Tuning a helical minibinder against a DUF4377 protein

The starting design is an 87-residue minibinder that rests its first two helices, and the loop between them, against the strands and loops of a DUF4377 domain-containing protein from Bacteroidota. Every structure and binding outcome here is a computed prediction, with no experiment behind it.

Target sequence: MKTLITLFTLLSFVFVKDQETLSIKATFFGHEEGFYYFTDFNDNSFFFEGVEAAAKEKFDLTKKSFIGKKFNITYKIETTKGEYGEEYYASIIVDLVMLE

Starting binder: MEEEREREREEERERKKVRRSLLRLVHSVELGLPVSEKSLDKIERILNELPDNPLVQGMKEELKKLKEQVKRRRERRRRRRRRREQQ

Folding the sequences together gives this model.
Amino acid sequence: MKTLITLFTLLSFVFVKDQETLSIKATFFGHEEGFYYFTDFNDNSFFFEGVEAAAKEKFDLTKKSFIGKKFNITYKIETTKGEYGEEYYASIIVDLVMLE
Amino acid sequence: MEEEREREREEERERKKVRRSLLRLVHSVELGLPVSEKSLDKIERILNELPDNPLVQGMKEELKKLKEQVKRRRERRRRRRRRREQQ
């Protein structure tokens, strides 16, 4: 196991807010049943299963007015279990910055 | 009529539930992350128990492709390990 626990202990003070995040630039296409759908600038589809409170306060993506808007999306990936107990990886939006 | 409608609603809910699970597994594989064959086999069992219709058949085809992709990754790892053991 690549033990992030040991590294996390050493860096937890500094990285509590930004540890293990990724980013993409993408166009918002809509929200349905808790899923947030985007298309990146290479035409790849991407979706997220959640939006953290700080990002939700910046942009409420349940609103149709954001459809077609471009964002720089900061997200994290979490291992979780689905409704049948199956393990999978969920992408969760941590921050949003609208692009011009 | 009322019992028939409720059974149809329950079947629709179950199809949506398994569709979400399949979508999540496809996404995990597209991210390049290690998805277990156990998870795929679990979803396959659920799909095989649902009443057939075009949506269920489409999900089965998608899952078959996904399982083949995961299996090929596992076989590549096995071949590399065997070559190292022979040296």
């Amino acid at each position: 196991m690549k033990t992030l626990i040991t590294l996390f202990t050493l860096l937890s003070f500094v990285f509590v807010k930004d540890q293990e995040t990724l980013s993409i630039k993408a166009t918002f296409f809509g929200h349905e049943e808790g899923f947030y759908y985007f298309t990146d600038f290479n035409d790849n589809s991407f979706f997220f299963e959640g939006v953290e409170a700080a990002a939700k306060e910046k942009f409420d993506l349940t609103k149709k007015s954001f459809i077609g808007k471009k964002f720089n999306i900061t997200y994290k990936i979490e291992t979780t279990k689905g409704e049948y107990g199956e393990e999978y990886y969920a992408s969760i939006i941590v921050d949003l910055v609208m692009l011009e | 009529m009322e019992e028939e409608r409720e059974r149809e609603r329950e079947e629709e809910r179950e199809r949506k539930k398994v569709r979400r699970s399949l979508l999540r597994l496809v996404h995990s594989v597209e991210l390049g992350l290690p998805v277990s064959e156990k998870s795929l086999d679990k979803i396959e069992r659920i799909l095989n128990e649902l009443p057939d219709n075009p949506l269920v058949q489409g999900m089965k085809e998608e899952l078959k492709k996904l399982k083949e992709q995961v299996k090929r990754r596992r076989e590549r790892r096995r071949r590399r390990r065997r070559r190292r053991e022979q040296q």

Target residues are labelled as such, and all others belong to the binder. On helix 1, Arg20 and Arg24 pair with target glutamates and lie against target Phe35, while His27 meets target Phe46 and Phe47. Leu33 and Pro34 in the loop cover target Tyr89, and both helices gather around target Tyr84 and Glu86. Each variant is made from, and compared with, the best design so far, called the template.

1. Q: What does Ile43Val + Arg82Leu do? A: Predicted binding is improved, and this becomes the template. On helix 2, Ile43 touches target Tyr84 and Glu86, whereas the shorter valine keeps only the glutamate. Neighbouring Lys42 moves its hydrogen bond from the backbone of target Tyr84 to that of target Gly85. Position 82, on helix 3, makes no lasting target contact, so a better fit around valine is the likelier cause, though the changes are not tested separately.

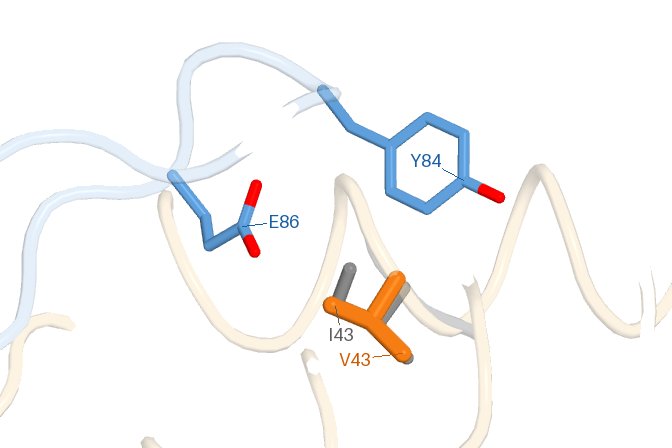
Ile43Val beside target Tyr84 and Glu86, with the old side chain gray, the new one orange and target residues blue. In every panel, a dashed line is a polar contact in that particular model; only those that persist from model to model count as bonds in the text.

2. Q: How does Arg20Lys + Leu23Arg fare? A: Predicted binding is essentially unchanged, so the template stays. Lys20 gives up arginine's salt bridges to target Glu33 and Glu83, but bonds to the former's backbone and stays against target Phe35. Arg23 keeps leucine's contact with target Phe47 and adds target Phe35. Long, positive side chains seem acceptable on this aromatic and acidic patch.

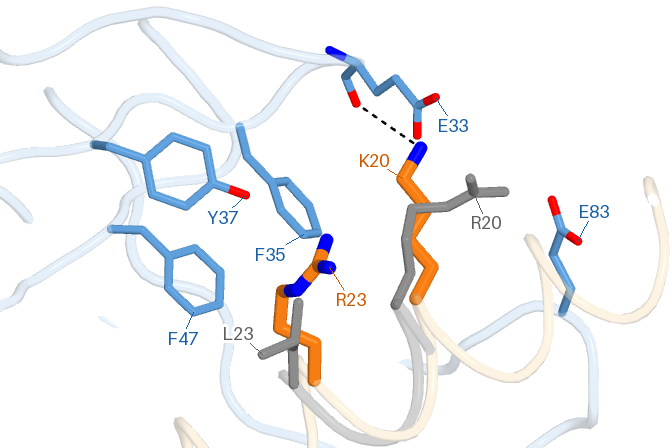
Arg20Lys + Leu23Arg near target Glu33, Phe35, Phe47 and Glu83.

3. Q: What about Glu14Gln + Val35Ala? A: Predicted affinity falls sharply. On helix 1, Glu14 leans on and hydrogen-bonds to target Tyr84, which glutamine only grazes. In the loop, alanine loses valine's faint contact with target Tyr89, and the Pro34 backbone bond to that tyrosine disappears. Either change could be responsible.

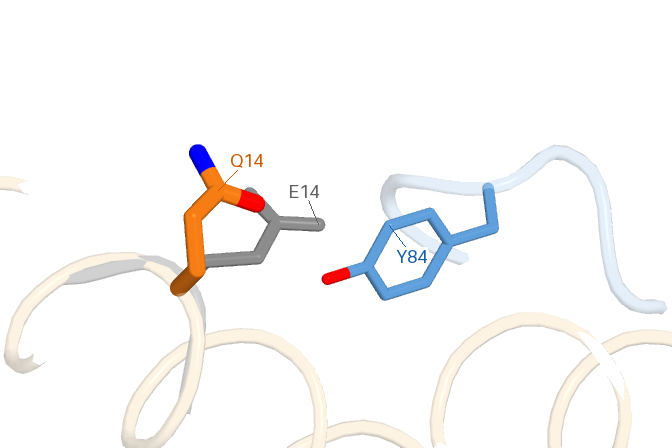
Glu14Gln beside target Tyr84.

4. Q: What follows from Ser39Asn + Lys42Ser? A: The variant is far less likely to bind, by the model. In the template, these helix 2 residues flank target Glu86 and hydrogen-bond to the backbone of target Glu87 and Gly85. Serine probably lacks lysine's reach, but the variant cannot be placed reliably, so its contacts are unknown.

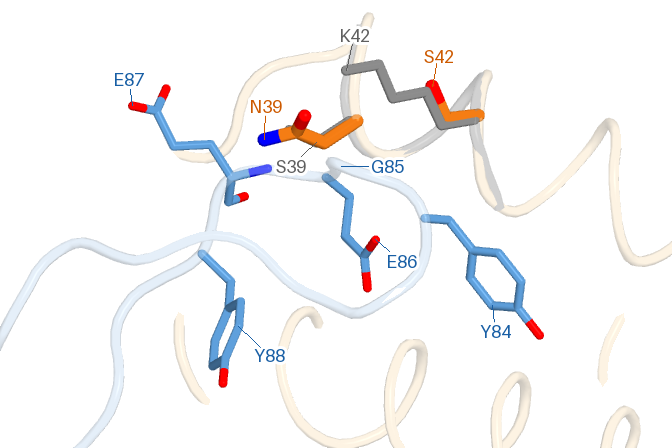
Ser39Asn + Lys42Ser laid onto the template's pose, near target Gly85, Glu86 and Glu87.

5. Q: Does Glu30Ala make a difference? A: Predicted affinity is about level, and the change is not kept. Neither side chain at this helix 1 position steadily engages the target. Elsewhere, Val35 gains contact with target Tyr89 while His27 lets go of target Phe46 and Ser91, shifts that may offset each other.

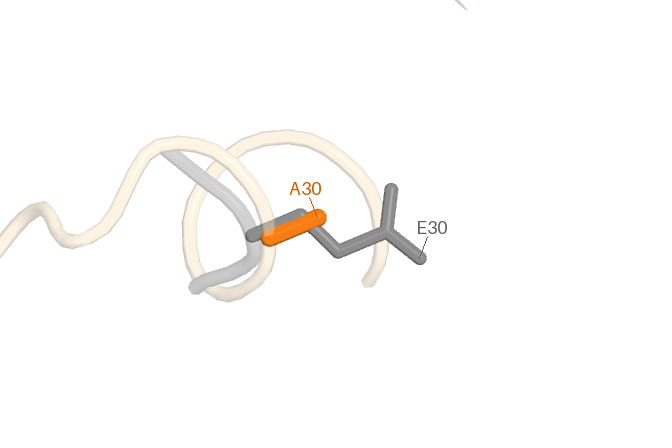
Glu30Ala, with no target residue close enough to draw.

6. Q: How does Arg20Lys + Lys42Tyr compare? A: It is predicted to bind more weakly. Lys20 behaves as in variant 2. Tyr42 still lies against target Gly85 and Glu86, but lacks lysine's hydrogen bond to the target backbone and its positive charge beside a glutamate. That points to position 42, without isolating it.

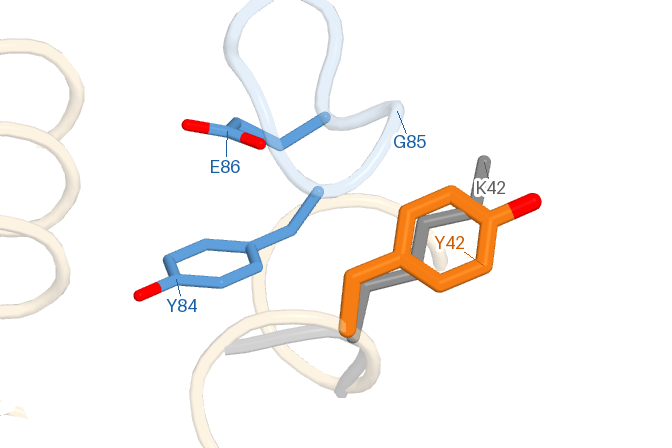
Lys42Tyr beside target Tyr84, Gly85 and Glu86.

7. Q: What happens with Arg20His + His27Ile + Leu33Tyr + Ile46Tyr? A: Predicted binding is greatly reduced. His20 replaces arginine's salt bridges with a hydrogen bond to target Glu33 and leaves target Phe35. Ile27 keeps target Phe47 but loses target Phe46 and Ser91. Both new tyrosines retain their predecessors' partners, which casts suspicion on the helix 1 changes, although added bulk could also matter.

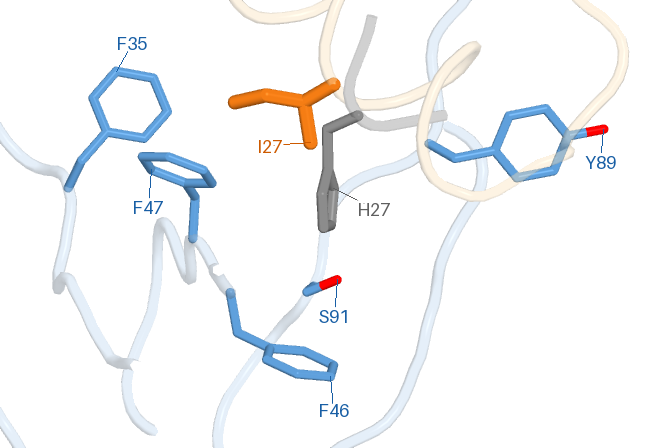
His27Ile near target Phe46, Phe47 and Ser91.

8. Q: And Glu14Leu + Arg20His + Leu33Met + Pro34Thr? A: This set is expected to hurt badly. Leu14 nearly loses target Tyr84, and Thr34 only brushes target Tyr89. His20 stays on target Phe35 without the salt bridges, while Met33 preserves leucine's contacts. With several patches disturbed, no single change can take the blame.

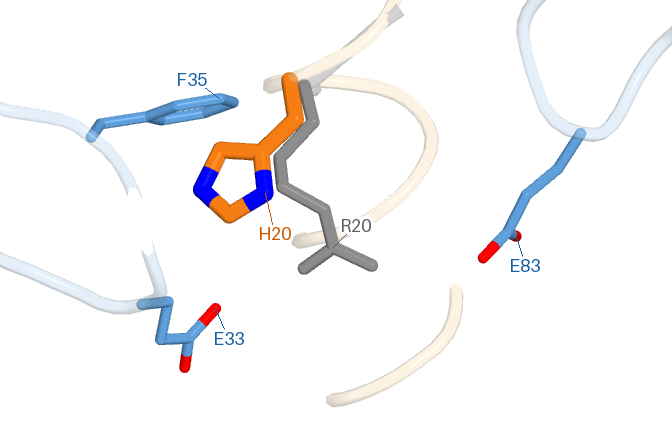
Arg20His near target Glu33, Phe35 and Glu83.

9. Q: Where does Arg20Met + Ser28Asn + Leu33Ile + Ser39Asn lead? A: Predicted affinity drops steeply. Met20 covers target Phe35 but has no charge to pair with the glutamates, and Ile33 loses target Ile77. Both asparagines keep the serines' hydrogen bonds to the target backbone. The missing charge is a plausible cause, though not an isolated one.

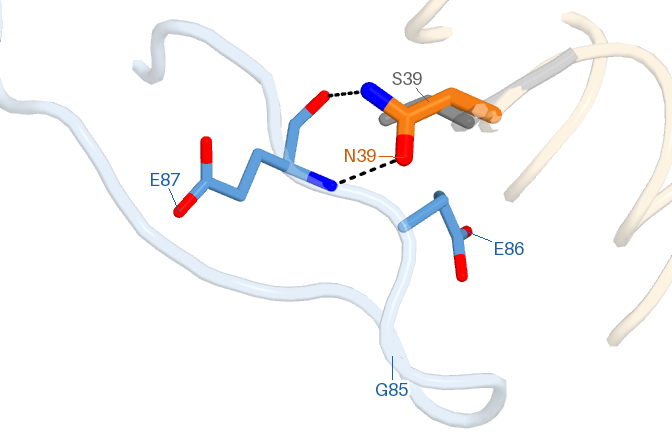
Ser39Asn beside target Gly85, Glu86 and Glu87.

10. Q: What comes of Val18Ala + His27Arg + Leu31Val + Lys42Phe? A: By the model, binding becomes much less likely. No dependable arrangement emerges, leaving only the old contacts as clues. The changes shorten side chains that meet target Tyr84, Phe46 and Ile77, remove the ring against target Phe47, and take away the amine that can bond to target Gly85.

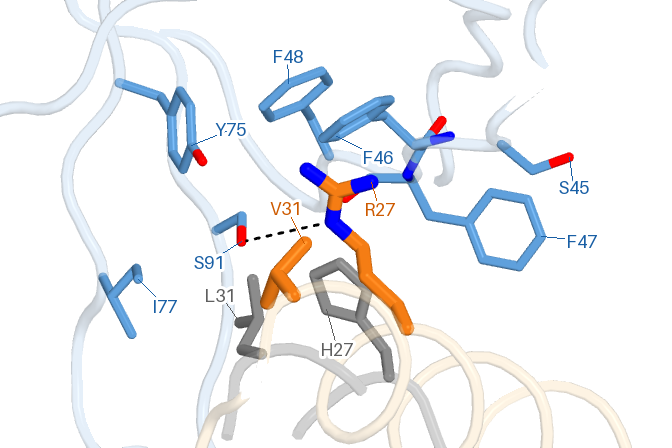
His27Arg + Leu31Val near target Phe46, Phe47, Ile77 and Ser91.

11. Q: What does Pro34His do alone? A: The variant is predicted to bind far more weakly. Proline sits against target Tyr89 and hydrogen-bonds to it through its backbone, whereas histidine hardly reaches it. Leu31 also slips off target Phe46. Proline's rigid ring probably both shapes the loop and offers the tyrosine a snug surface, which fits the threonine result in variant 8.

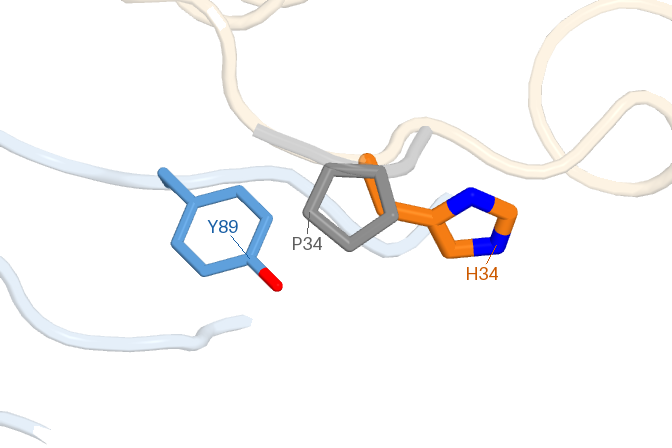
Pro34His beside target Tyr89.

12. Q: How does Arg20Trp turn out? A: Predicted binding is strongly reduced. Tryptophan spreads across target Glu32, Phe35, Tyr37 and Phe47, but forfeits the salt bridges, and Val18, Leu31 and Lys42 each lose a contact. Broader coverage apparently cannot replace a flexible positive side chain here, consistent with lysine being tolerated in variant 2.

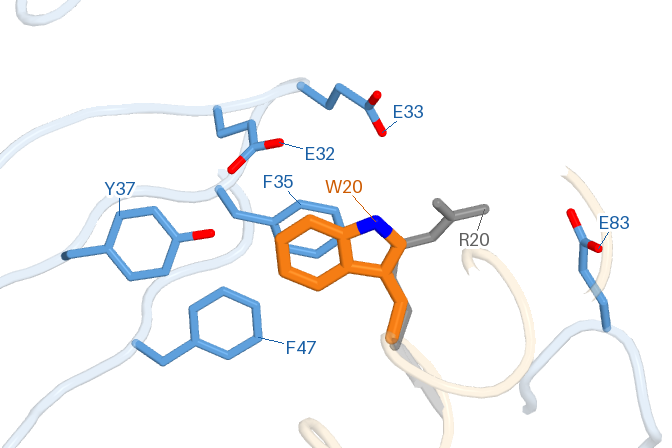
Arg20Trp among target Glu32, Glu33, Phe35, Tyr37, Phe47 and Glu83.

13. Q: What about Ser28Asn alone? A: Predicted affinity rises, making this the new template. Like serine, asparagine on helix 1 touches target Tyr89 and hydrogen-bonds to its backbone. The contacts do not explain the gain, and His27 and Pro34 even lose hydrogen bonds. The same change appears in variant 9, where its companions presumably mask the benefit.

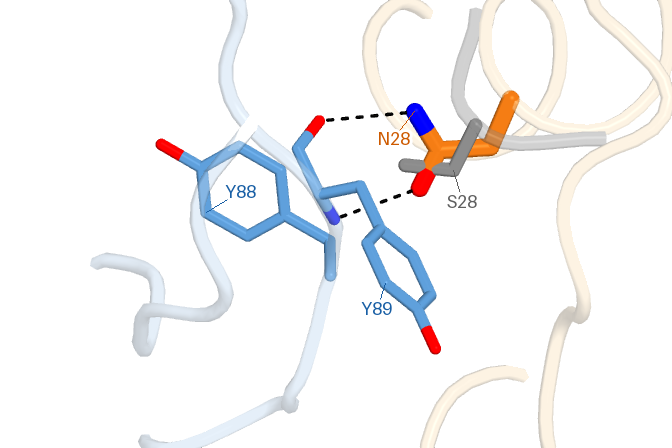
Ser28Asn beside target Tyr88 and Tyr89.

14. Q: What is the effect of Val18Met + Arg24Glu? A: The pair is expected to hurt severely, and the model finds no convincing placement. Arg24 lies against target Phe35, Phe47 and Tyr88 and forms a salt bridge with target Glu49. Glutamate would likely turn that attraction into repulsion, though methionine may also disturb the fit at target Tyr84.

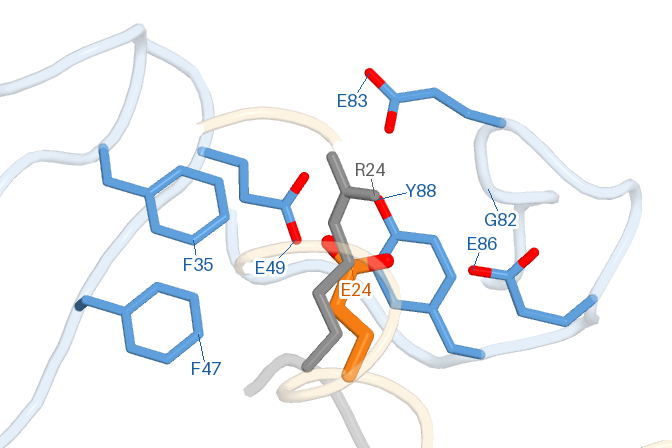
Arg24Glu laid onto the template's pose, near target Phe35, Phe47, Glu49 and Tyr88.

15. Q: How does Leu23Asp + Arg24Val + Leu33Glu + Ser39Gly fare? A: Predicted affinity falls a long way, with the binder's position left uncertain. Acids replace leucines that cover target Phe47, Ile77 and Tyr89, while Arg24's charge and Ser39's hydroxyl vanish. A more negative, less oily face probably suits this site poorly.

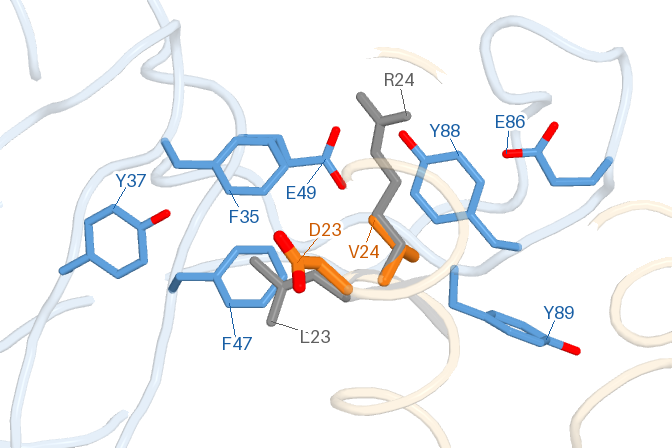
Leu23Asp + Arg24Val laid onto the template's pose, near target Phe35, Phe47, Glu49 and Tyr88.

16. Q: What happens with Val26Gln + Glu30Ala + Leu31Met + Ile46Ala? A: It is predicted to bind more tightly and becomes the template. Positions 26 and 30 make no lasting target contact, Met31 leaves target Phe46 to skim target Ile77 and Ser91, and Ala46 still meets target Tyr84. His27 gains a hydrogen bond to the backbone of target Phe47 and Val43 settles against target Glu86, while Glu14 and Val18 lose their bonds to target Tyr84. The binder may be reseating slightly, but no one change can be credited.

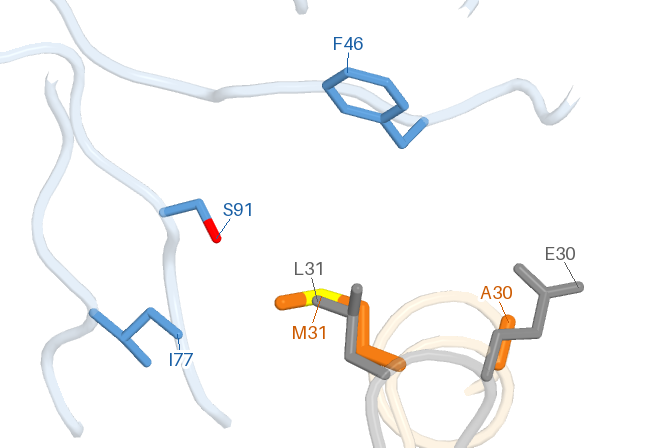
Glu30Ala + Leu31Met near target Phe46, Ile77 and Ser91.

17. Q: What does Leu23Tyr + Arg24Glu + Ser39Phe + Lys42Gly do? A: Predicted binding is much reduced, and no trustworthy complex results. Glu24 again puts a negative charge where arginine pairs with target Glu49, and helix 2 loses the side chains that bond to the backbone of target Gly85 and Glu87. These losses, or the larger Tyr23 by target Phe35, could all contribute.

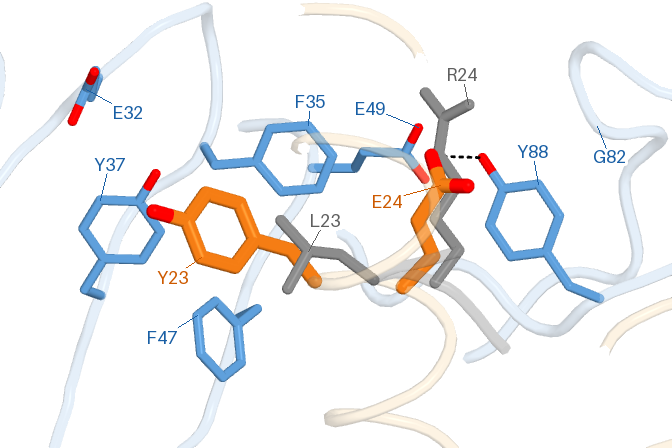
Leu23Tyr + Arg24Glu laid onto the template's pose, near target Phe35, Phe47, Glu49 and Tyr88.

The best design is variant 16, which carries Val26Gln + Ser28Asn + Glu30Ala + Leu31Met + Ile43Val + Ile46Ala + Arg82Leu. Its interface is modelled with confidence, and its predicted binding is far better than the starting design's.

Final binder: MEEEREREREEERERKKVRRSLLRLQHNVAMGLPVSEKSLDKVERALNELPDNPLVQGMKEELKKLKEQVKRRRERRRRRRLRREQQ

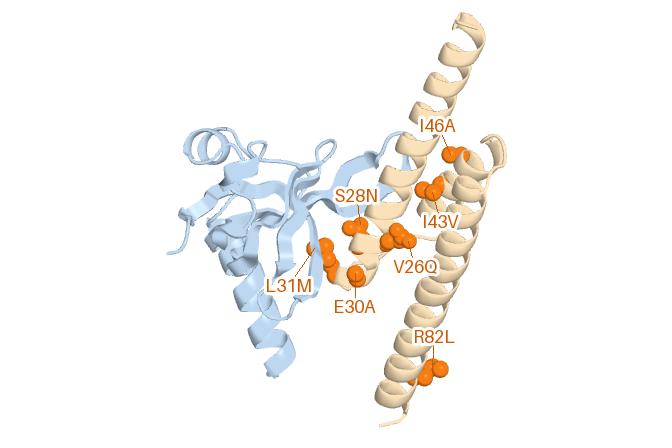
The final complex, with the target pale blue, the binder pale orange and side chains that differ from the start as orange spheres.

Against this target, the predictions favor long, positive side chains at binder positions 20 and 24, able to lie along target Phe35 and reach target Glu33 and Glu49. They favor asparagine at 28 and proline at 34 around target Tyr89. Single changes support the preferences at 20, 28 and 34, while the case for Arg24 rests on combinations.

Combinations also suggest keeping His27 against target Phe46 and Phe47, Leu33 against target Tyr89, and Ser39 and Lys42 as hydrogen-bond partners for the target backbone. Compact side chains at 43 and 46 appear to suit target Glu86 and Tyr84. The predictions argue against uncharged or bulky aromatic replacements at 20, acids at 23, 24 or 33, and giving up Pro34 or Lys42.